# Fitting a Helical Minibinder to a MarR Regulator

A phenylalanine near the start of the target chain touches both helices of a 63-residue minibinder. It marks one end of a largely hydrophobic site on a MarR family transcriptional regulator from Malikia.

Target sequence: MSFQRFLSLVEALRESPTYPGMDPIEERMLNAMAVTWHAGTRLTVMAAMHMFPTISPSTVHRRLKTLRAKGLIELVPDLEDNRIKYVQATGRTEEYFALLGRCMAQAQLHVES

Starting binder: SRRRRARRALRRLEEEGAELLREFAEEAEKGKANPKKIAEFWQALQAIIDKYYSVKDLLKKLQ

Structure prediction before any mutation:
């Protein structure tokens, strides 16, 4: 079944040495931010701290720092007001989502054949 | 019985997951599998995966 194949592919991905090693909170945050980034809106740190109603803002702030340390995001000051910082994806994040997309597509190959 | 209900829930979650994967494949064939779409589908699949393993753990404890 495609769902069980997908589960196996994801487990293999998470065991890869190139996988960034995110915890569940970091994964939730990165996925939600990716949806926001491509809606055409720049994401501020302040906005990110309020995106997650079940996660405290202080926890979100700490996880932004760990995501940055893992090379998945950058925190970039606004050119006119350096009290404003934006959360930006890196190439490593784009590669991560590309791998996930491949896992989803590979799970379908046997169903379509 | 509780075991029978858990098995039905597990099958429904498998079906929901398979449906999402089929929908993603349709978007991908249209060239619309951009990072936003990947993140949206992954987010929905993660919710199903969490429930799936929770029910699977319950089923294991029931025998």

Every structure and binding outcome here is computed rather than measured. Each variant makes changes to the parent, the best binder so far.

## Helix 1 and the edges of the site

Carrying glutamate 14 to lysine, leucine 21 to glutamine and isoleucine 48 to valine, the binder is predicted to bind far more weakly than the parent. On the parent's first helix, Leu21 lies against target Ser2, Phe6, Met104 and Gln108, and Glu14 hydrogen-bonds to target Gln4. The variant cannot be placed reliably, perhaps partly because polar glutamine suits that greasy patch poorly.

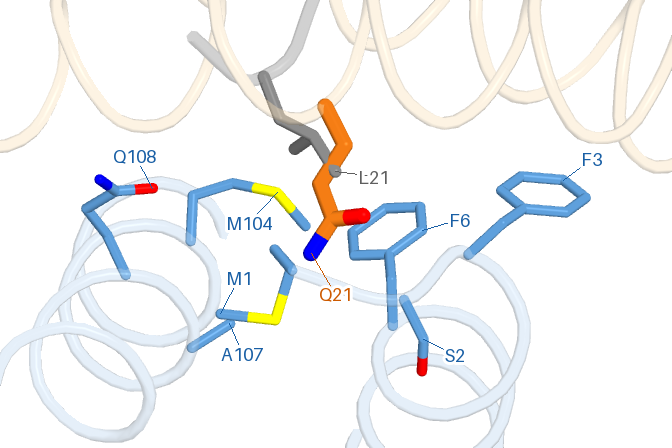
Leucine 21 to glutamine, with the old side chain gray, the new one orange, and target residues including Phe6 and Met104 blue. Here and below, any dashes link polar atoms that lie close in one sampled model; some don't hold up in repeat predictions, and the text doesn't count them.

As a result of proline 35 to tyrosine, lysine 36 to leucine and tyrosine 52 to asparagine, much predicted affinity is lost. These span helix 2: the parent's Pro35 and Lys36 meet target His38, while its Tyr52 covers target Phe3 and Leu7. Losing that cover may matter, but no dependable complex emerges.

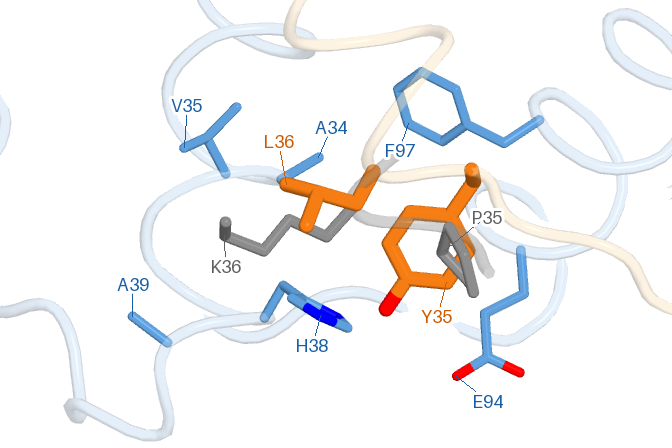
Proline 35 to tyrosine and lysine 36 to leucine, with target Ala34, His38 and Phe97.

## The center of helix 2

Next come glutamate 14 to phenylalanine, leucine 21 to phenylalanine and tryptophan 42 to serine, and the result is a far looser predicted binder. The parent's Trp42 rests on target Phe6, Val10, Asn31 and Leu100, a space serine is probably too small to fill. The variant's position is uncertain, and either new ring could also contribute.

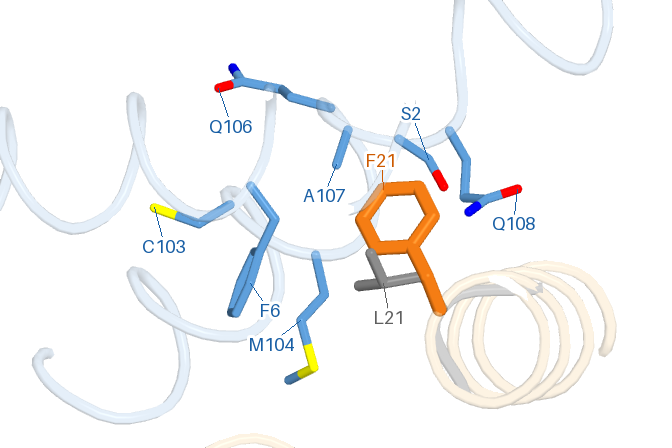
Leucine 21 to phenylalanine, overlaid on the parent's pose, with target Phe6, Met104 and Gln108.

With phenylalanine 24 to tryptophan, alanine 39 to valine and tryptophan 42 to leucine, the modelled interaction is much weaker. The parent's Phe24 sits against target Gly101 and Met104, and its Ala39 against target Ala34 and Phe97. Enlarging both while shrinking position 42 may spoil the fit, though there is no trustworthy arrangement to inspect.

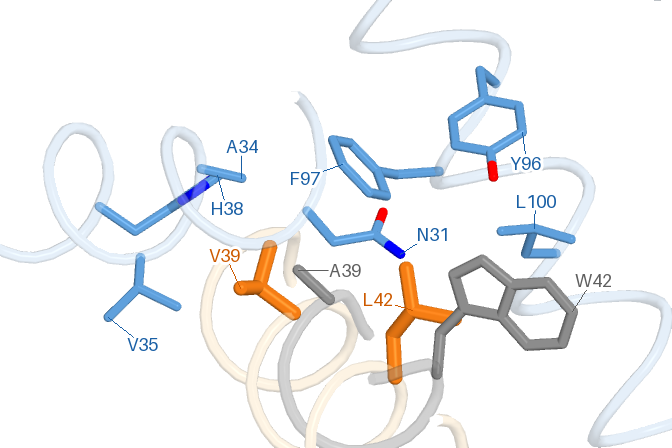
Tryptophan 42 to leucine and alanine 39 to valine, with target Asn31, Ala34, Phe97 and Leu100.

After glutamate 14 to serine and tryptophan 42 to serine, computed affinity falls sharply, and the binder finds no convincing position. Short serines would probably forfeit both the hydrogen bond to target Gln4 and the ring's packing against target Phe6 and Leu100.

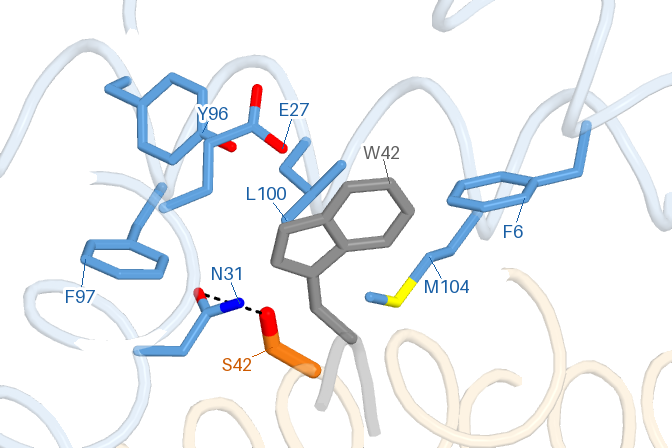
Tryptophan 42 to serine, with target Phe6, Asn31 and Leu100.

## Around the target's first helix

Lysine 36 to leucine, isoleucine 49 to tyrosine and tyrosine 53 to tryptophan together give a looser predicted binder. Binder Leu36 still meets target His38. However, Tyr49 reaches only target Leu7, where isoleucine also touched Phe3 and Phe6, and binder Trp53 makes no lasting contact. Here, bigger side chains reach less of the target.

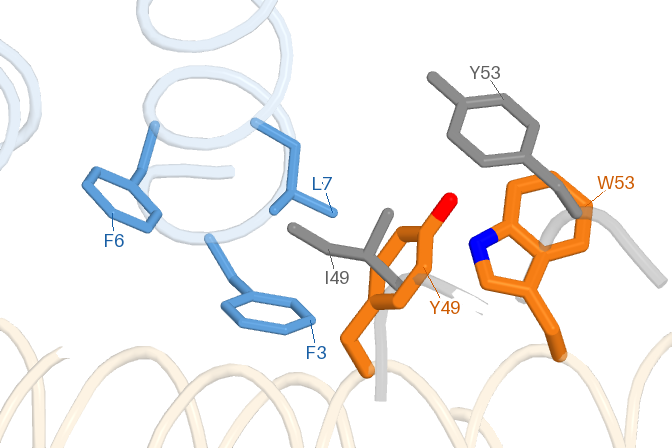
Isoleucine 49 to tyrosine and tyrosine 53 to tryptophan, with target Phe3, Phe6 and Leu7.

Carrying alanine 18 to leucine and tyrosine 52 to phenylalanine, the binder is expected to hold far more weakly. Its Leu18 settles against target Phe3, which alanine only grazed, and its Phe52 keeps tyrosine's partners. Binder Glu14 loses its hydrogen bond to target Gln4, but other contacts appear, so the size of the drop is unexplained.

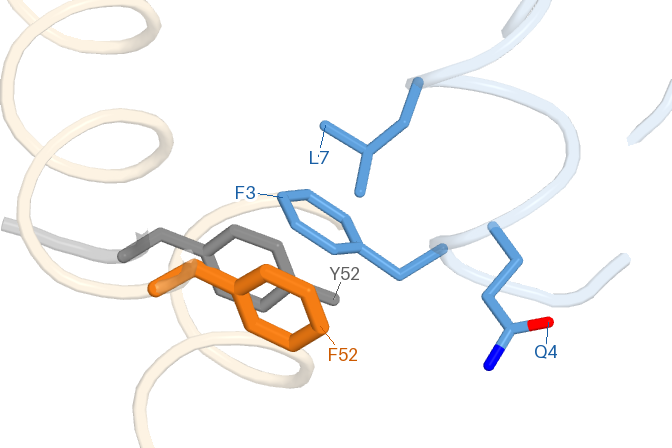
Tyrosine 52 to phenylalanine, with target Phe3, Gln4 and Leu7.

As a result of glycine 17 to tryptophan, leucine 45 to phenylalanine and tyrosine 52 to leucine, predicted affinity drops steeply. The parent's Gly17 brushes target Phe3, and its Leu45 nestles against target Phe6 and Met104. Rings at both positions might crowd the interface, although the complex is too uncertain to tell.

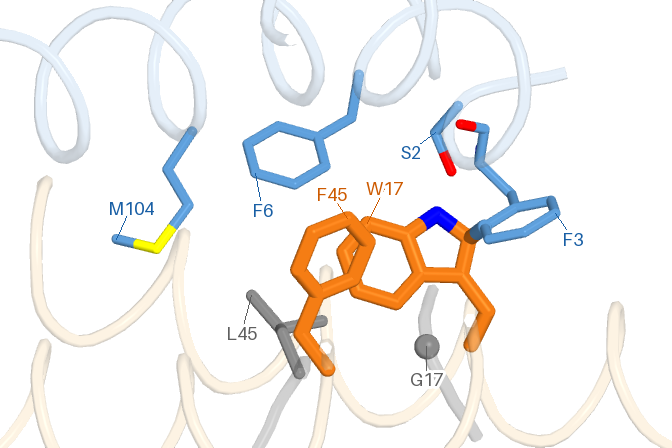
Leucine 45 to phenylalanine and glycine 17 to tryptophan, with target Phe3, Phe6 and Met104.

The next variant combines glycine 17, glutamate 40 and tryptophan 42, each changed to tyrosine, and is modelled as a far looser binder. In the parent, Glu40 touches target Val35 and Gly17 lies close to target Phe3. Bulk in place of that glycine is again a suspect, but without a reliable structure the cause stays open.

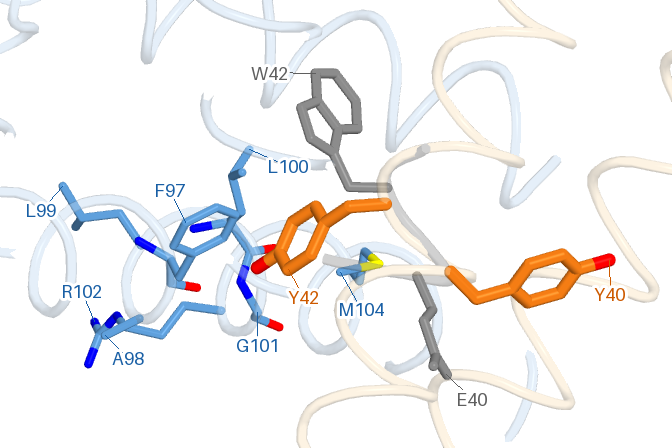
Tryptophan 42 and glutamate 40 to tyrosine, overlaid on the parent's pose, with target Phe97, Leu100 and Met104.

## The Met104 patch and the polar rim

With leucine 21 to methionine, lysine 36 to glutamate and glutamine 46 to lysine, the predicted interaction is far weaker. Binder Met21 keeps most of leucine's partners, and Glu36 adds target Val35. Binder Lys46 trades glutamine's hydrogen bonds to target Glu27 and Asn31 for a salt bridge with Glu27. That bridge may not repay the cost of stripping water from its charges.

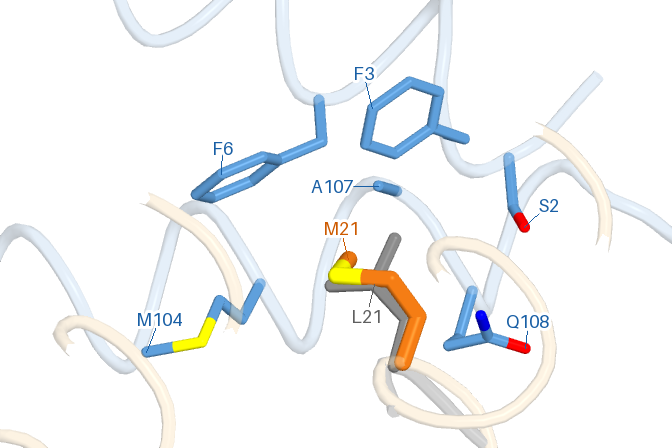
Leucine 21 to methionine, with target Phe6, Met104 and Gln108.

Following phenylalanine 24 to leucine, alanine 25 to lysine and glutamine 46 to phenylalanine, much computed affinity is lost. Binder Phe46 leans on target Asn31 and Leu100 but cannot replace glutamine's hydrogen bonds. Binder Leu24 loses target Gly101, and Ile38 lets go of target Phe97, Leu100 and Gly101, suggesting a wider disturbance.

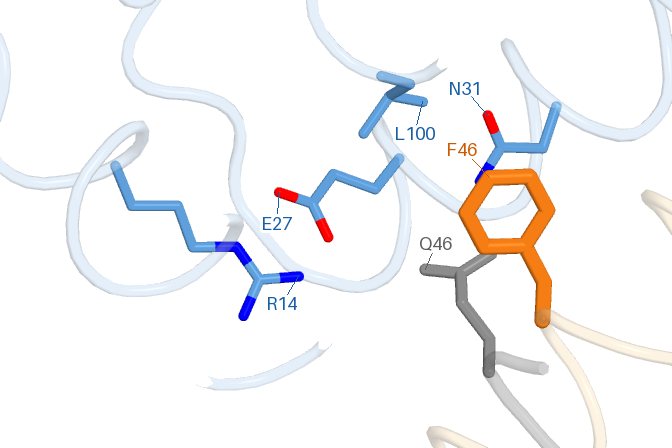
Glutamine 46 to phenylalanine, with target Glu27, Asn31 and Leu100.

Alanine 18 to threonine and leucine 21 to tyrosine yield a far looser predicted binder, with no settled placement. Tyrosine's rigid ring and hydroxyl may fit poorly where leucine lay between target Phe6 and Met104, though threonine, a poorer helix former than alanine, could share the blame.

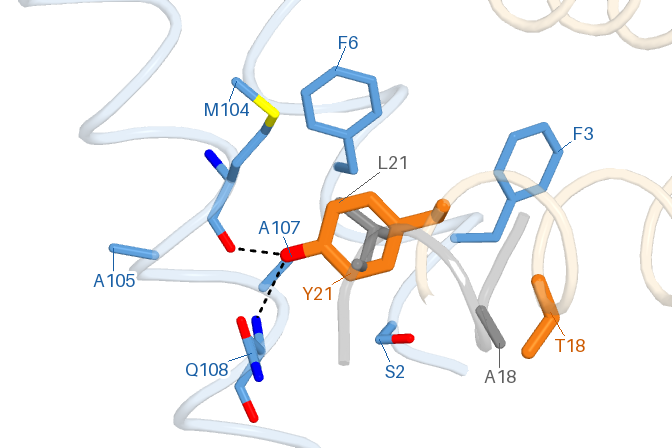
Leucine 21 to tyrosine and alanine 18 to threonine, with target Phe3, Phe6 and Met104.

Carrying isoleucine 38 to valine and alanine 39 to lysine, the binder forms a far weaker modelled interaction of uncertain geometry. The parent's Ile38 spans target Phe97, Leu100, Gly101 and Met104. Valine may underfill that space, while lysine brings a long, charged chain to the nonpolar spot beside target Ala34.

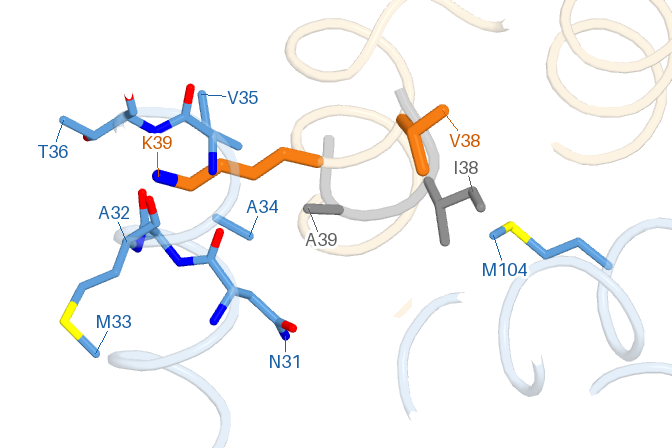
Isoleucine 38 to valine and alanine 39 to lysine, overlaid on the parent's pose, with target Ala34, Val35 and Met104.

As a result of leucine 21 to valine, glutamate 40 to alanine and glutamine 46 to leucine, expected affinity falls a long way. No credible complex emerges, but valine has less reach toward target Phe6 and Met104, and leucine's side chain cannot hydrogen-bond to target Glu27 or Asn31.

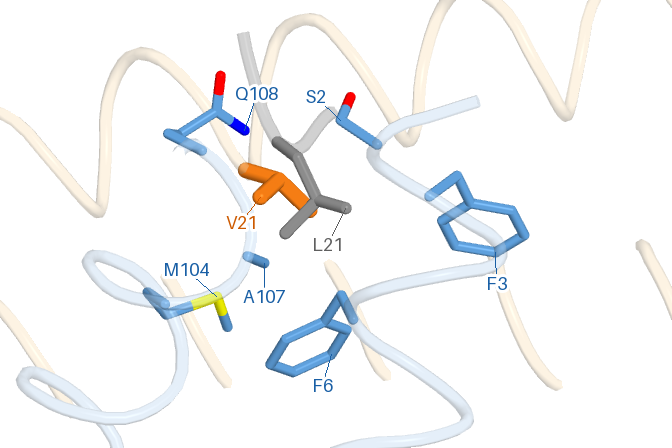
Leucine 21 to valine, with target Phe6, Met104 and Gln108.

## Along the length of helix 2

Next are alanine 25 to glycine and isoleucine 49 to methionine, and the result is a tighter predicted binder. Its Met49 keeps target Phe3, Phe6 and Leu7, Gly25 eases away from target Gln108, and Phe24 picks up target Ala105. Flexible methionine may fit the same neighbors better, though neither change is tested alone. Both carry forward into the new parent.

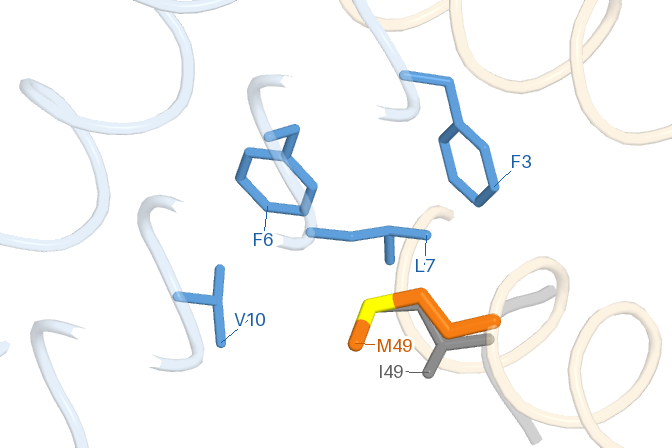
Isoleucine 49 to methionine, with target Phe3, Phe6, Leu7 and Val10.

With proline 35 to phenylalanine, lysine 36 to glutamate and isoleucine 48 to valine, the modelled interaction is stronger than the parent's. Where proline touched only target His38, binder Phe35 reaches target Ala34, Trp37, Thr93 and Phe97. Binder Glu36 and Val48 keep their predecessors' partners, so the broader hydrophobic packing is a plausible explanation. This variant becomes the parent.

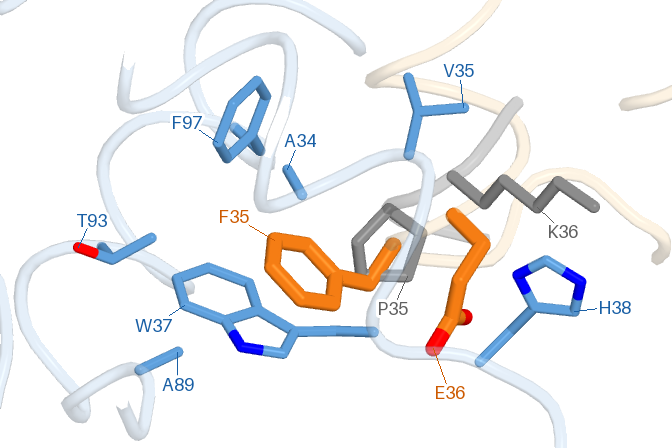
Proline 35 to phenylalanine and lysine 36 to glutamate, with target Trp37, His38, Thr93 and Phe97.

Through phenylalanine 35 to methionine, glutamate 36 to alanine and tryptophan 42 to tyrosine, predicted affinity is gained. Binder Met35 lies among target Trp37, Ala89, Thr93, Glu94 and Phe97, while Ala36 hardly meets the target. Binder Tyr42 gives up target Val10, keeps Phe6 and Leu100, and hydrogen-bonds to Arg14 and Glu27 instead of Asn31. Its ring and hydroxyl seem suited to this boundary between greasy and charged surfaces, though it fared poorly alongside different changes earlier. All three changes are kept.

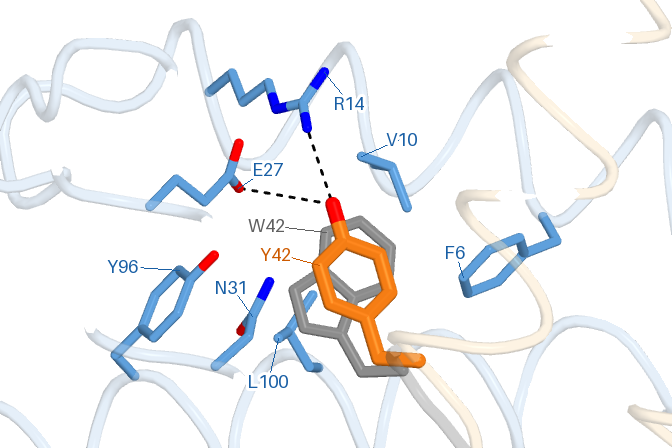
Tryptophan 42 to tyrosine, with target Phe6, Arg14, Glu27 and Leu100.

## The whole interface

That last variant is the best overall, predicted to bind far better than the starting design. It carries Gly25, Met35, Ala36, Tyr42, Val48 and Met49.

Final binder: SRRRRARRALRRLEEEGAELLREFGEEAEKGKANMAKIAEFYQALQAVMDKYYSVKDLLKKLQ

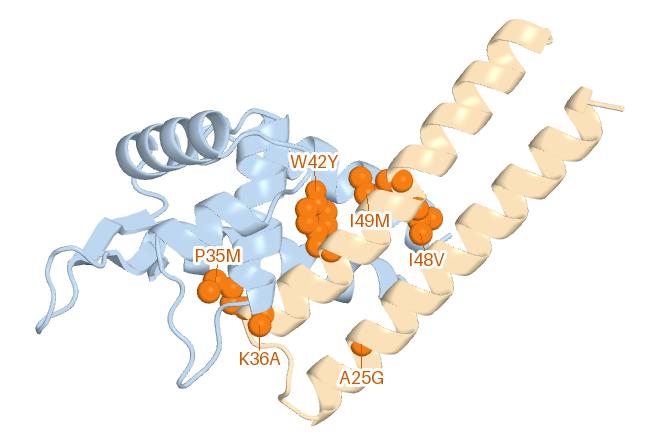
The final complex, with the target pale blue, the binder pale orange, and side chains that differ from the start as orange spheres.

The predictions favor a continuous hydrophobic face with carefully sized side chains. Binder Leu21, Phe24, Ile38, Phe41 and Leu45 surround target Met104, while binder Val48, Met49, Tyr52 and Tyr53 cover the target's Phe3, Phe6 and Leu7 patch. They also favor methionine or phenylalanine at binder position 35, reaching target Trp37 and Phe97, and an aromatic residue that can hydrogen-bond at 42. Binder Glu14 supplies a polar link to target Gln4.

Because changes come in groups, the warnings are tentative. The predictions disfavor variants that replace binder Leu21, Gln46 or Tyr52, add bulk at 17, 18 or 39, or remove the ring at 42.